# Editing a Helical Minibinder Against PhoU

Our target was the bacterial phosphate-specific transport system accessory protein PhoU: MPSHLERQIERLKNEVIRLGTRAEESVQKSLRAMENRDMALAEQVIAEDRLIDELEMDLEEECLKLLALYQPVATDLRYIVSVLKINSDLENIGDQAKKIGRRVLSLCNQPAHGQVFERTKLIERASWSVKHCLDAMFNLDAELARKVIDAEAQVDELSEELAAQIQETLSRAPKHIGSLLDELSICSHLEQIGDYTKKIAEDVVYMSEAKIIRHGGIHVPKHH

Our starting design was a minibinder of 84 residues: NEKKLIRRSYLDRVVAKARTEYHTFMAARAANAGDGGDEEEAEEEEKAVKASLVSFLAAAIKLTYRAERTGDVSEVIYAASQLN

Predicted starting complex, target first:
């Protein structure tokens, strides 16, 4: 029969899933707004970030309340602390999506620069990383989490390639500097999303290794 | 990871500074357009400002790319300390 703390931890898991789903939706909307220059969708992403902020604050307070009330130890403490870190990273992902939305609005208020940047792979990898860091978290899937950790280097490499494309365009067409500055900012926001998905995945590995140790008894992760 | 953060922070600050300077210039130009003036001279000044900002951005992007390849962020740190 689950204890009262165990039931509260299950409620935390459900709230983390809700926050993660909203953060993923916000990222997907921001990417679609960017690709389609969709002002209304960008405005929606910006406005909806308030809901992510509220969920993050509520979940943080619930975690702190459980720490104070139950003084959990071992696995339960490790889980609640990991939720605090993941909660913050999910809010940061939502914030990057909002910032992409703001850059899209700025782009919509400027003449089109007429350049097509090769960013399909970057978008695909960032989207993959967001979805799969969340799937790994929902399922405590360390193997999937390790794949997300490894993929972050490719997001970095692709963002550097995109920044180089934008810089080359800026040198040839300086009249478009306003819109090209916005494109550089979007590139940075995508890179930062990749960083946060890696942080979440690292916490999933951390939680999973603690669970393996408790079930297996003798398995200890290597530090080298 | 620390080096990556240093490079990203510098480039973000450079982009933000360039954006602020560009919009400040464009706002001042819009305010003066209503009072008449030499439109050809204003267009030449705008072109010069844009070229200056492009050079600033290009140098910063080159610097962060070089720092990434070499793993040495010393030049990025010095450049960041000179931003106003």
């Amino acid at each position: 029969m689950p204890s009262h703390l165990e039931r509260q931890i299950e409620r935390l898991k459900n709230e983390v899933i809700r926050l993660g789903t909203r953060a993923e939706e916000s990222v997907q909307k921001s990417l679609r707004a960017m690709e389609n220059r969709d002002m209304a969708l960008a405005e929606q992403v910006i406005a909806e970030d308030r809901l992510i902020d509220e969920l993050e604050m509520d979940l943080e307070e619930e975690c702190l309340k459980l720490l104070a009330l139950y003084q959990p130890v071992a696995t339960d403490l490790r889980y609640i602390v990991s939720v605090l870190k993941i909660n913050s990273d999910l809010e940061n992902i939502g914030d990057q999506a909002k910032k992409i939305g703001r850059r899209v609005l700025s782009l919509c208020n400027q003449p089109a620069h007429g350049q097509v940047f090769e960013r399909t792979k970057l978008i695909e990898r960032a989207s993959w990383s967001v979805k799969h860091c969340l799937d790994a978290m929902f399922n405590l899937d360390a193997e999937l989490a390790r794949k997300v950790i490894d993929a972050e280097a490719q997001v970095d490499e692709l963002s550097e390639e995109l920044a180089a494309q934008i810089q080359e365009t800026l040198s040839r067409a300086p009249k478009h500097i306003g819109s090209l500055l916005d494109e550089l900012s979007i590139c940075s926001h995508l890179e930062q999303i990749g960083d946060y998905t890696k942080k979440i995945a690292e916490d999933v590995v951390y939680m999973s290794e603690a669970k393996i140790i408790r079930h297996g008894g003798i398995h200890v992760p290597k530090h080298h | 990871n620390e080096k990556k953060l240093i490079r990203r922070s510098y480039l973000d600050r450079v982009v933000a500074k360039a954006r602020t300077e560009y919009h400040t210039f464009m706002a001042a130009r819009a305010a003066n357009a209503g009072d008449g003036g030499d439109e050809e001279e204003a267009e030449e000044e705008e072109k010069a400002v844009k070229a200056s900002l492009v050079s600033f951005l290009a140098a910063a992007i080159k610097l962060t790319y070089r720092a990434e390849r070499t793993g040495d962020v010393s030049e990025v740190i010095y450049a960041a300390s000179q931003l106003n």

The site on PhoU was mostly helical. It offered a hydrophobic patch formed by Leu170, Ile177, Leu181 and Leu184, a loop carrying Pro174 and Lys175, and acidic residues including Asp156, Glu160, Glu191 and Asp195.

Nothing here was measured in an experiment: all structures and binding effects were computational predictions. At each step, a script edited the best design so far, which we called the parent sequence.

## 1. Position 12

We began with tyrosine in place of Asp12, in the binder's first helix, and predicted affinity fell. A small acid became a bulky aromatic, but neither design could be placed reliably on PhoU, so contacts offered no explanation.

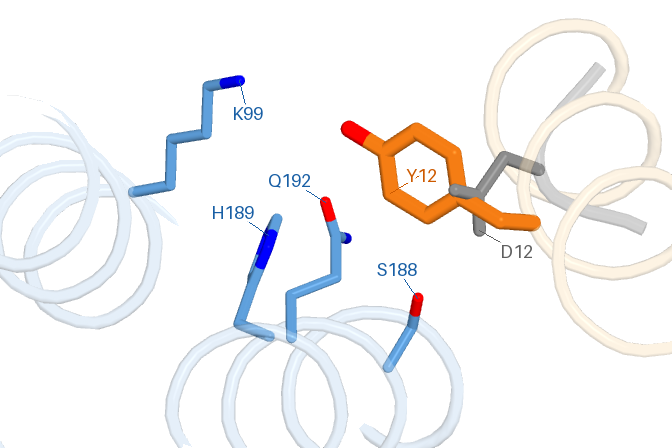
Tyrosine (orange) in place of binder Asp12 (gray), with target Lys99, Ser188, His189 and Gln192 in blue. Each close-up shows one of several predicted models, with close polar atoms joined by dashes; a bond that most other predictions lack is treated as absent in the text.

## 2. Position 61

Serine in place of Ile61, in the binder's second helix, came out behind in the prediction. Losing hydrophobic bulk may have mattered, though there was no dependable binding pose in which to check.

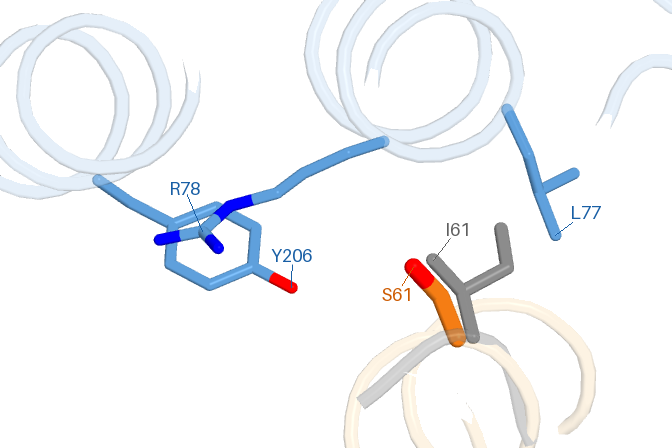
Serine in place of Ile61, with target Leu77, Arg78 and Tyr206, and the old binder overlaid on the new pose.

## 3. Positions 8, 57 and 68

Next came glutamate in place of Arg8, lysine in place of Leu57 and aspartate in place of Glu68. Predicted affinity decreased. The edits reversed a charge on the binder's first helix, and added a charge and shortened an acid on its second. With the docking still uncertain, none could be singled out.

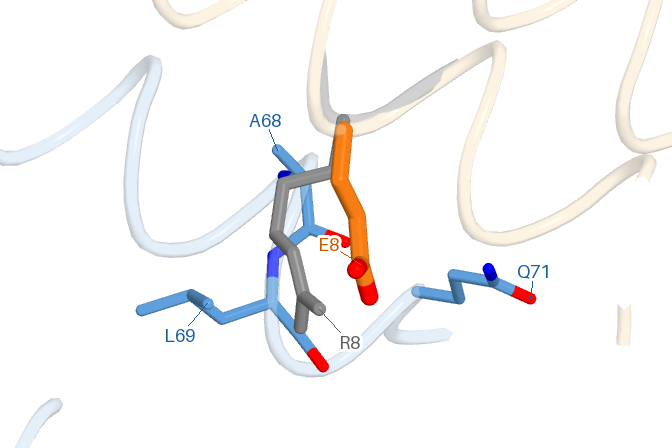
Glutamate in place of Arg8, with target Ala68, Leu69 and Gln71, and the old binder overlaid on the new pose.

## 4. Position 19

With methionine in place of Arg19, the design was less likely to bind, by the model. Its first helix lost a positive charge, but the complex was too uncertain to tell us why that was costly.

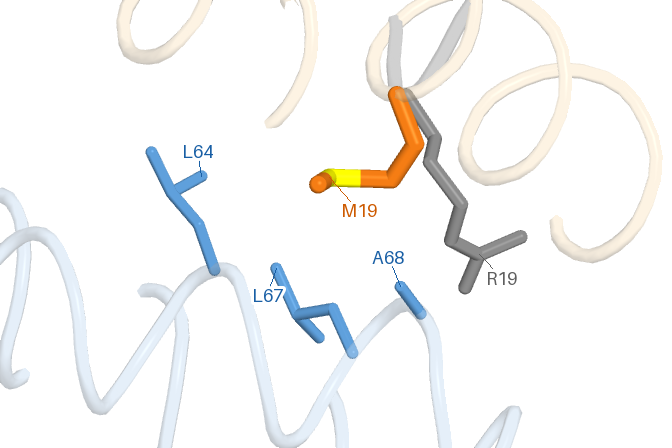
Methionine in place of Arg19, with target Leu64, Leu67 and Ala68, and the old binder superposed on the new pose.

## 5. Positions 8, 53 and 57

This step combined asparagine in place of Arg8 with tryptophan in place of both Leu53 and Leu57. Predicted affinity fell. Large rings on the binder's second helix did not bring a settled pose, and the cause remained open.

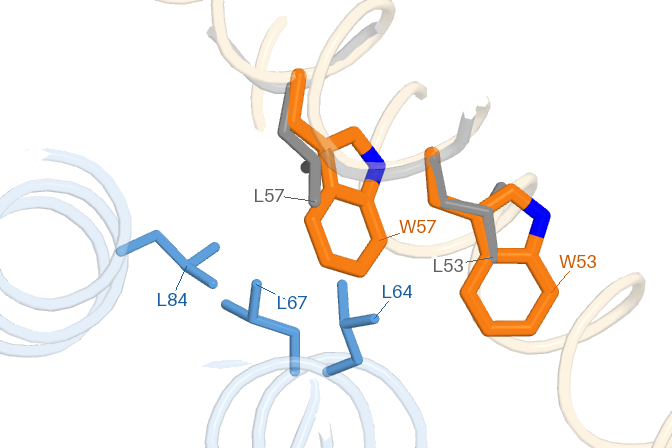
Tryptophan in place of Leu53 and Leu57, with target Leu64, Leu67 and Leu84, and the old binder superposed on the new pose.

## 6. Position 57

Phenylalanine in place of Leu57 came out behind in the prediction. The side chain stayed hydrophobic, so perhaps its size or shape mattered, but we had no trustworthy contacts to support that.

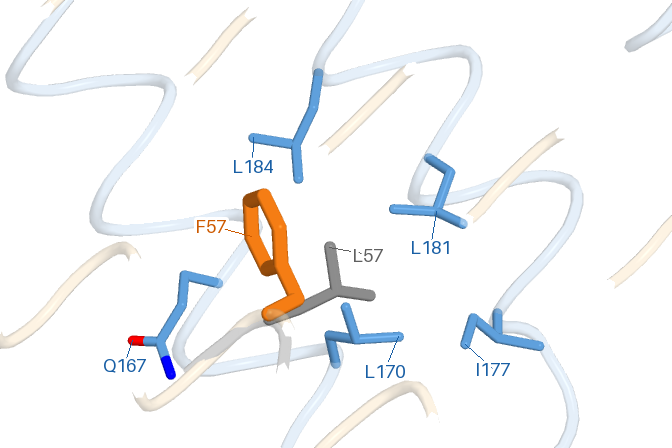
Phenylalanine in place of Leu57, with target Leu170, Ile177, Leu181 and Leu184.

## 7. Position 68

With lysine in place of Glu68, predicted affinity rose sharply. The binder took up a well-defined pose, in which its Lys68 lay against target Glu160 and formed a salt bridge. The original glutamate had probably been repelled by this acidic surface, so reversing the charge would have turned repulsion into attraction. This variant became the parent sequence.

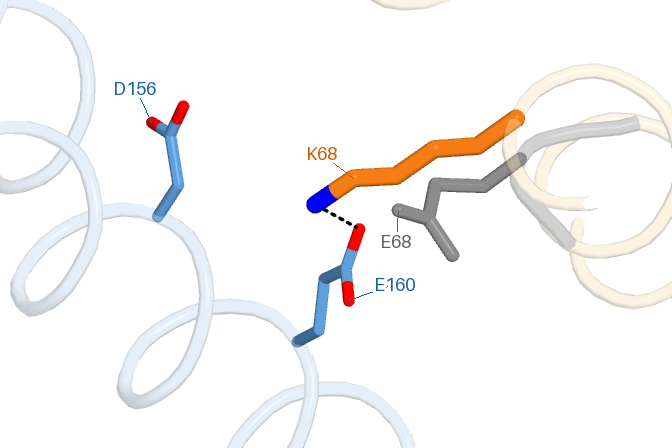
Lysine in place of Glu68, with target Asp156 and Glu160.

## 8. Positions 8, 19 and 57

Next came histidine in place of both Arg8 and Arg19, with tryptophan in place of Leu57. Predicted affinity fell steeply, and the pose became unreliable.

In the parent sequence, Arg8 made salt bridges with target Glu191 and Asp195. Binder Arg19, although close to the positive target Arg103, paired with target Asp182 and hydrogen-bonded to Ser185 and the Leu181 backbone. Binder Leu57 rested on target Leu170 and Leu181. Histidine, shorter and mostly neutral, probably could not keep those bridges, and tryptophan may have crowded the patch.

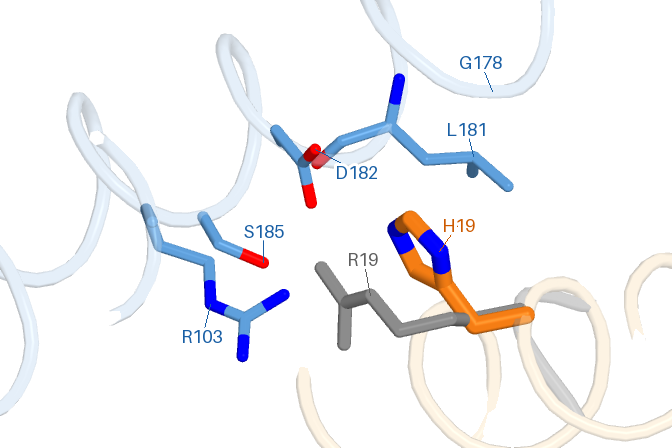
Histidine in place of Arg19, overlaid on the earlier pose, with target Arg103, Leu181, Asp182 and Ser185.

## 9. Positions 22 and 54

Phenylalanine in place of Tyr22, together with alanine in place of Val54, came out far ahead in the prediction. Both positions kept their partners: target Ile177 and Gly178 for the ring on the first helix, and target Leu170 and Pro174 for the alanine on the second.

Elsewhere, binder Leu57 and Ile61 reached target Leu184, and binder Ala58 met target Leu170, while binder Lys50 left target Pro174. Trimming the side chains may have let the helices settle more snugly, though we could not divide the credit. Both edits were carried forward.

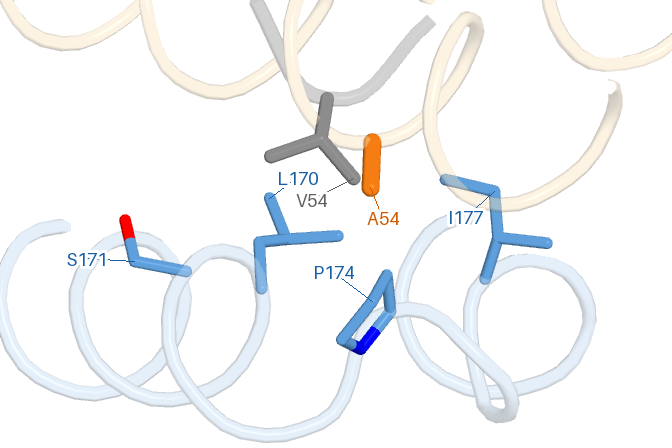
Alanine in place of Val54, with target Leu170, Ser171, Pro174 and Ile177.

## 10. Positions 22 and 51

With aspartate in place of Phe22 and tyrosine in place of Ala51, the design was much less likely to bind, by the model. The aspartate only grazed target Ile177 and Gly178, where the ring had packed, and position 51 hardly reached target Pro174 before or after. Binder Leu53 and Ala58 lost their contacts with the patch, although binder Lys4 gained one with target Glu191. Offering a short acid to a nonpolar surface was the likelier problem, but it was not tested alone.

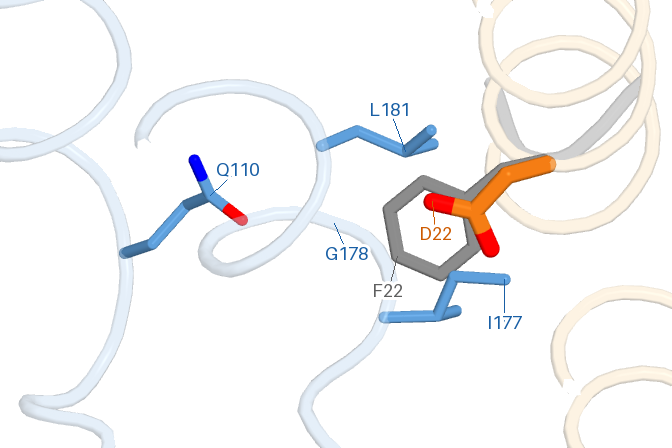
Aspartate in place of Phe22, with target Gln110, Ile177, Gly178 and Leu181.

## 11. Positions 53 and 68

This step put tyrosine in place of Leu53 and leucine in place of Lys68. Predicted affinity decreased greatly, and the binder could no longer be placed with confidence. Its Leu53 had touched target Ile177, and its Lys68 had paired with target Glu160. Leucine could not form that salt bridge, a plausible cause given step 7, though the larger tyrosine may also have interfered.

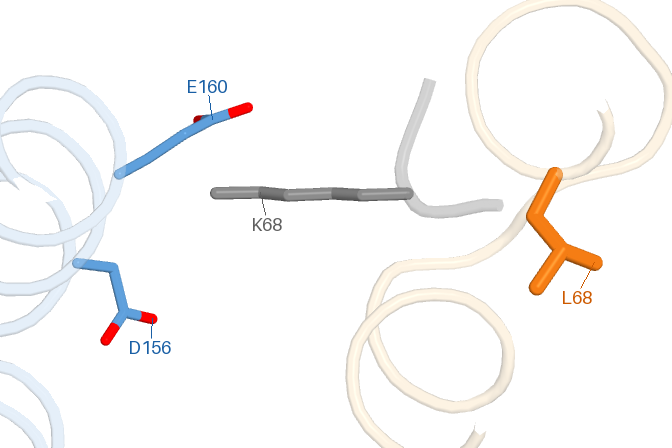
Leucine in place of Lys68, overlaid on the earlier pose, with target Asp156 and Glu160.

## 12. Positions 15, 57 and 58

Alanine in place of Val15, with tyrosine in place of both Leu57 and Ala58, came out far behind in the prediction and left no dependable pose. All three binder positions had faced the hydrophobic patch: Val15 met target Leu181 and Leu184, Ala58 met target Leu170, and Leu57 met all of those leucines. The edits may have left a gap under the first helix while overfilling the space under the second.

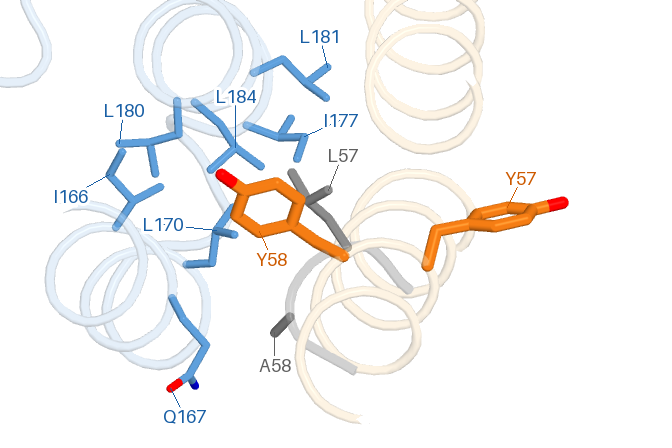
Tyrosine in place of Leu57 and Ala58, overlaid on the earlier pose, with target Gln167, Leu170, Leu181 and Leu184.

## 13. Positions 18, 50 and 62

Next came leucine in place of both Ala18 and Lys50, with serine in place of Lys62. Predicted affinity increased. Binder Leu18 kept the contact with target Leu181, and binder Leu50 kept those with target Lys175 and Ile177. Binder Ser62 hydrogen-bonded to target Gln167, which the lysine had simply leaned against.

The binder's Ala58 traded contact with target Leu170 for a backbone hydrogen bond to that same glutamine, and its Leu57 took over from Leu53 at target Ile177. Fuller packing, new hydrogen bonds and less positive charge beside target Lys175 could each have helped. All three edits entered the parent sequence.

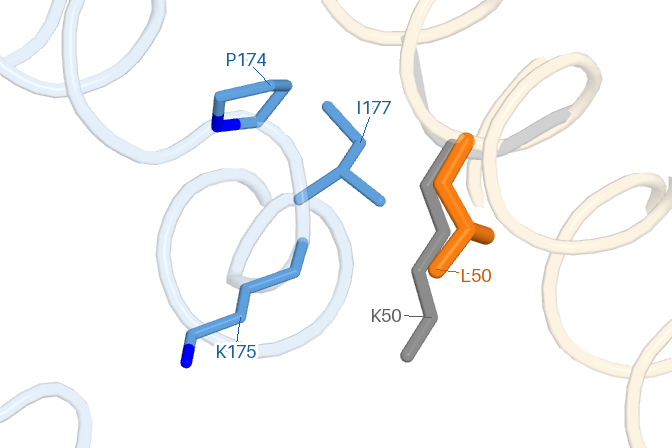
Leucine in place of Lys50, with target Pro174, Lys175 and Ile177.

## 14. Positions 8, 57 and 62

With glutamine in place of Arg8, tyrosine in place of Leu57 and threonine in place of Ser62, predicted affinity fell. Glutamine made a hydrogen bond to target Glu191 where arginine had made salt bridges. Tyrosine gained target Gln167 but lost Ile177 and Leu181, and threonine found no lasting partner. The binder's Ala58 also lost its hydrogen bond. New contacts, such as binder Asp12 with target Gln192, apparently did not compensate.

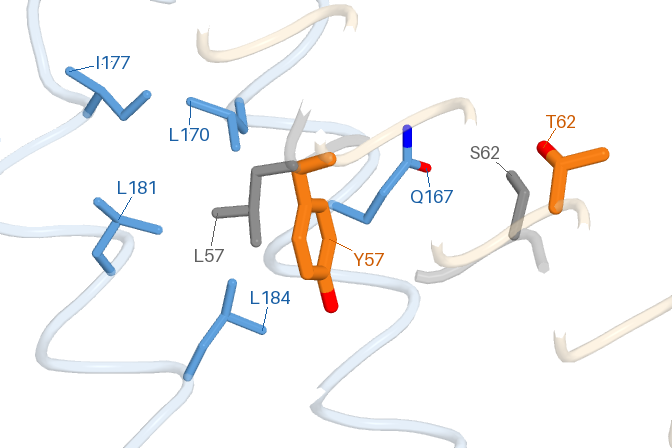
Tyrosine in place of Leu57 and threonine in place of Ser62, with target Gln167, Leu170, Ile177, Leu181 and Leu184.

## 15. Position 65

Methionine in place of Tyr65, in the binder's second helix, left predicted affinity about level. Tyrosine had rested against target Glu160 and Ala163, whereas methionine met target Ala163 and Ala164. It looked like an even trade, and the parent sequence kept its tyrosine.

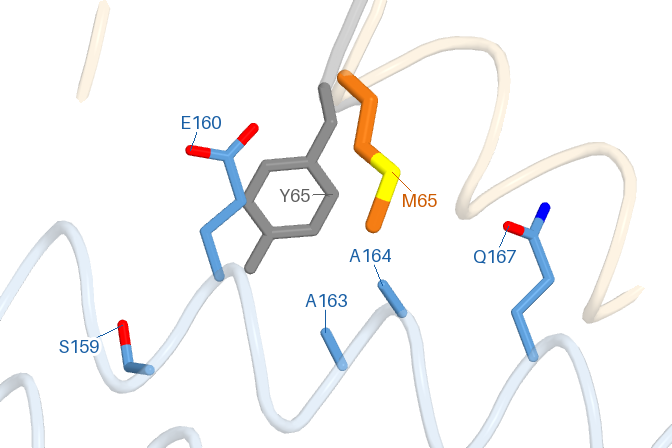
Methionine in place of Tyr65, with target Glu160, Ala163 and Ala164.

## What the predictions favored

The best design overall came from step 13: NEKKLIRRSYLDRVVAKLRTEFHTFMAARAANAGDGGDEEEAEEEEKAVLASLASFLAAAISLTYRAKRTGDVSEVIYAASQLN

It carried Leu18, Phe22, Leu50, Ala54, Ser62 and Lys68, and came out far ahead of the start in the prediction, with a confidently modelled interface.

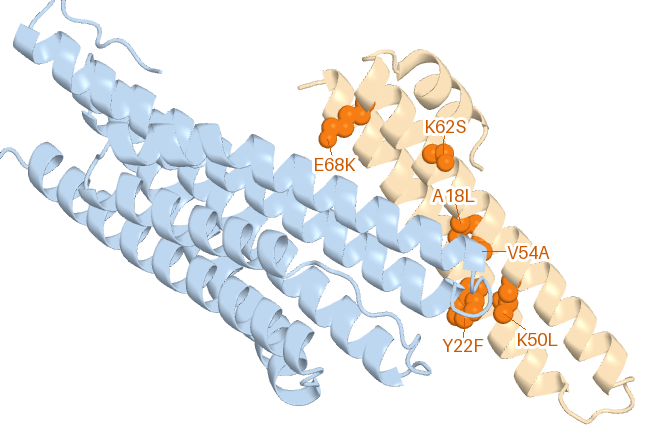
The final complex, with PhoU pale blue, the binder pale orange and the side chains that differed from the start as orange spheres.

So what did PhoU want from a binder? The predictions favored a hydrophobic face over its nonpolar patch and the neighboring loop, built from binder Leu11, Val15, Leu18, Phe22, Leu50, Leu57 and Ile61, with a small residue at position 54.

Around that face, they favored long, positive side chains. The clearest case was binder Lys68, which in the final design paired with target Asp156 and Glu160. Binder Lys4, Arg8 and Arg19 added salt bridges, while binder Asp12 and Ser62 hydrogen-bonded to target Ser188 and Gln167, respectively.

The predictions argued against an acid at binder position 22 or 68, against giving up the arginines at 8 and 19, and against an aromatic ring or lysine at 57. Much of that evidence came from combined edits or uncertain poses, but every variant that replaced the binder's Leu57 came out behind in the prediction.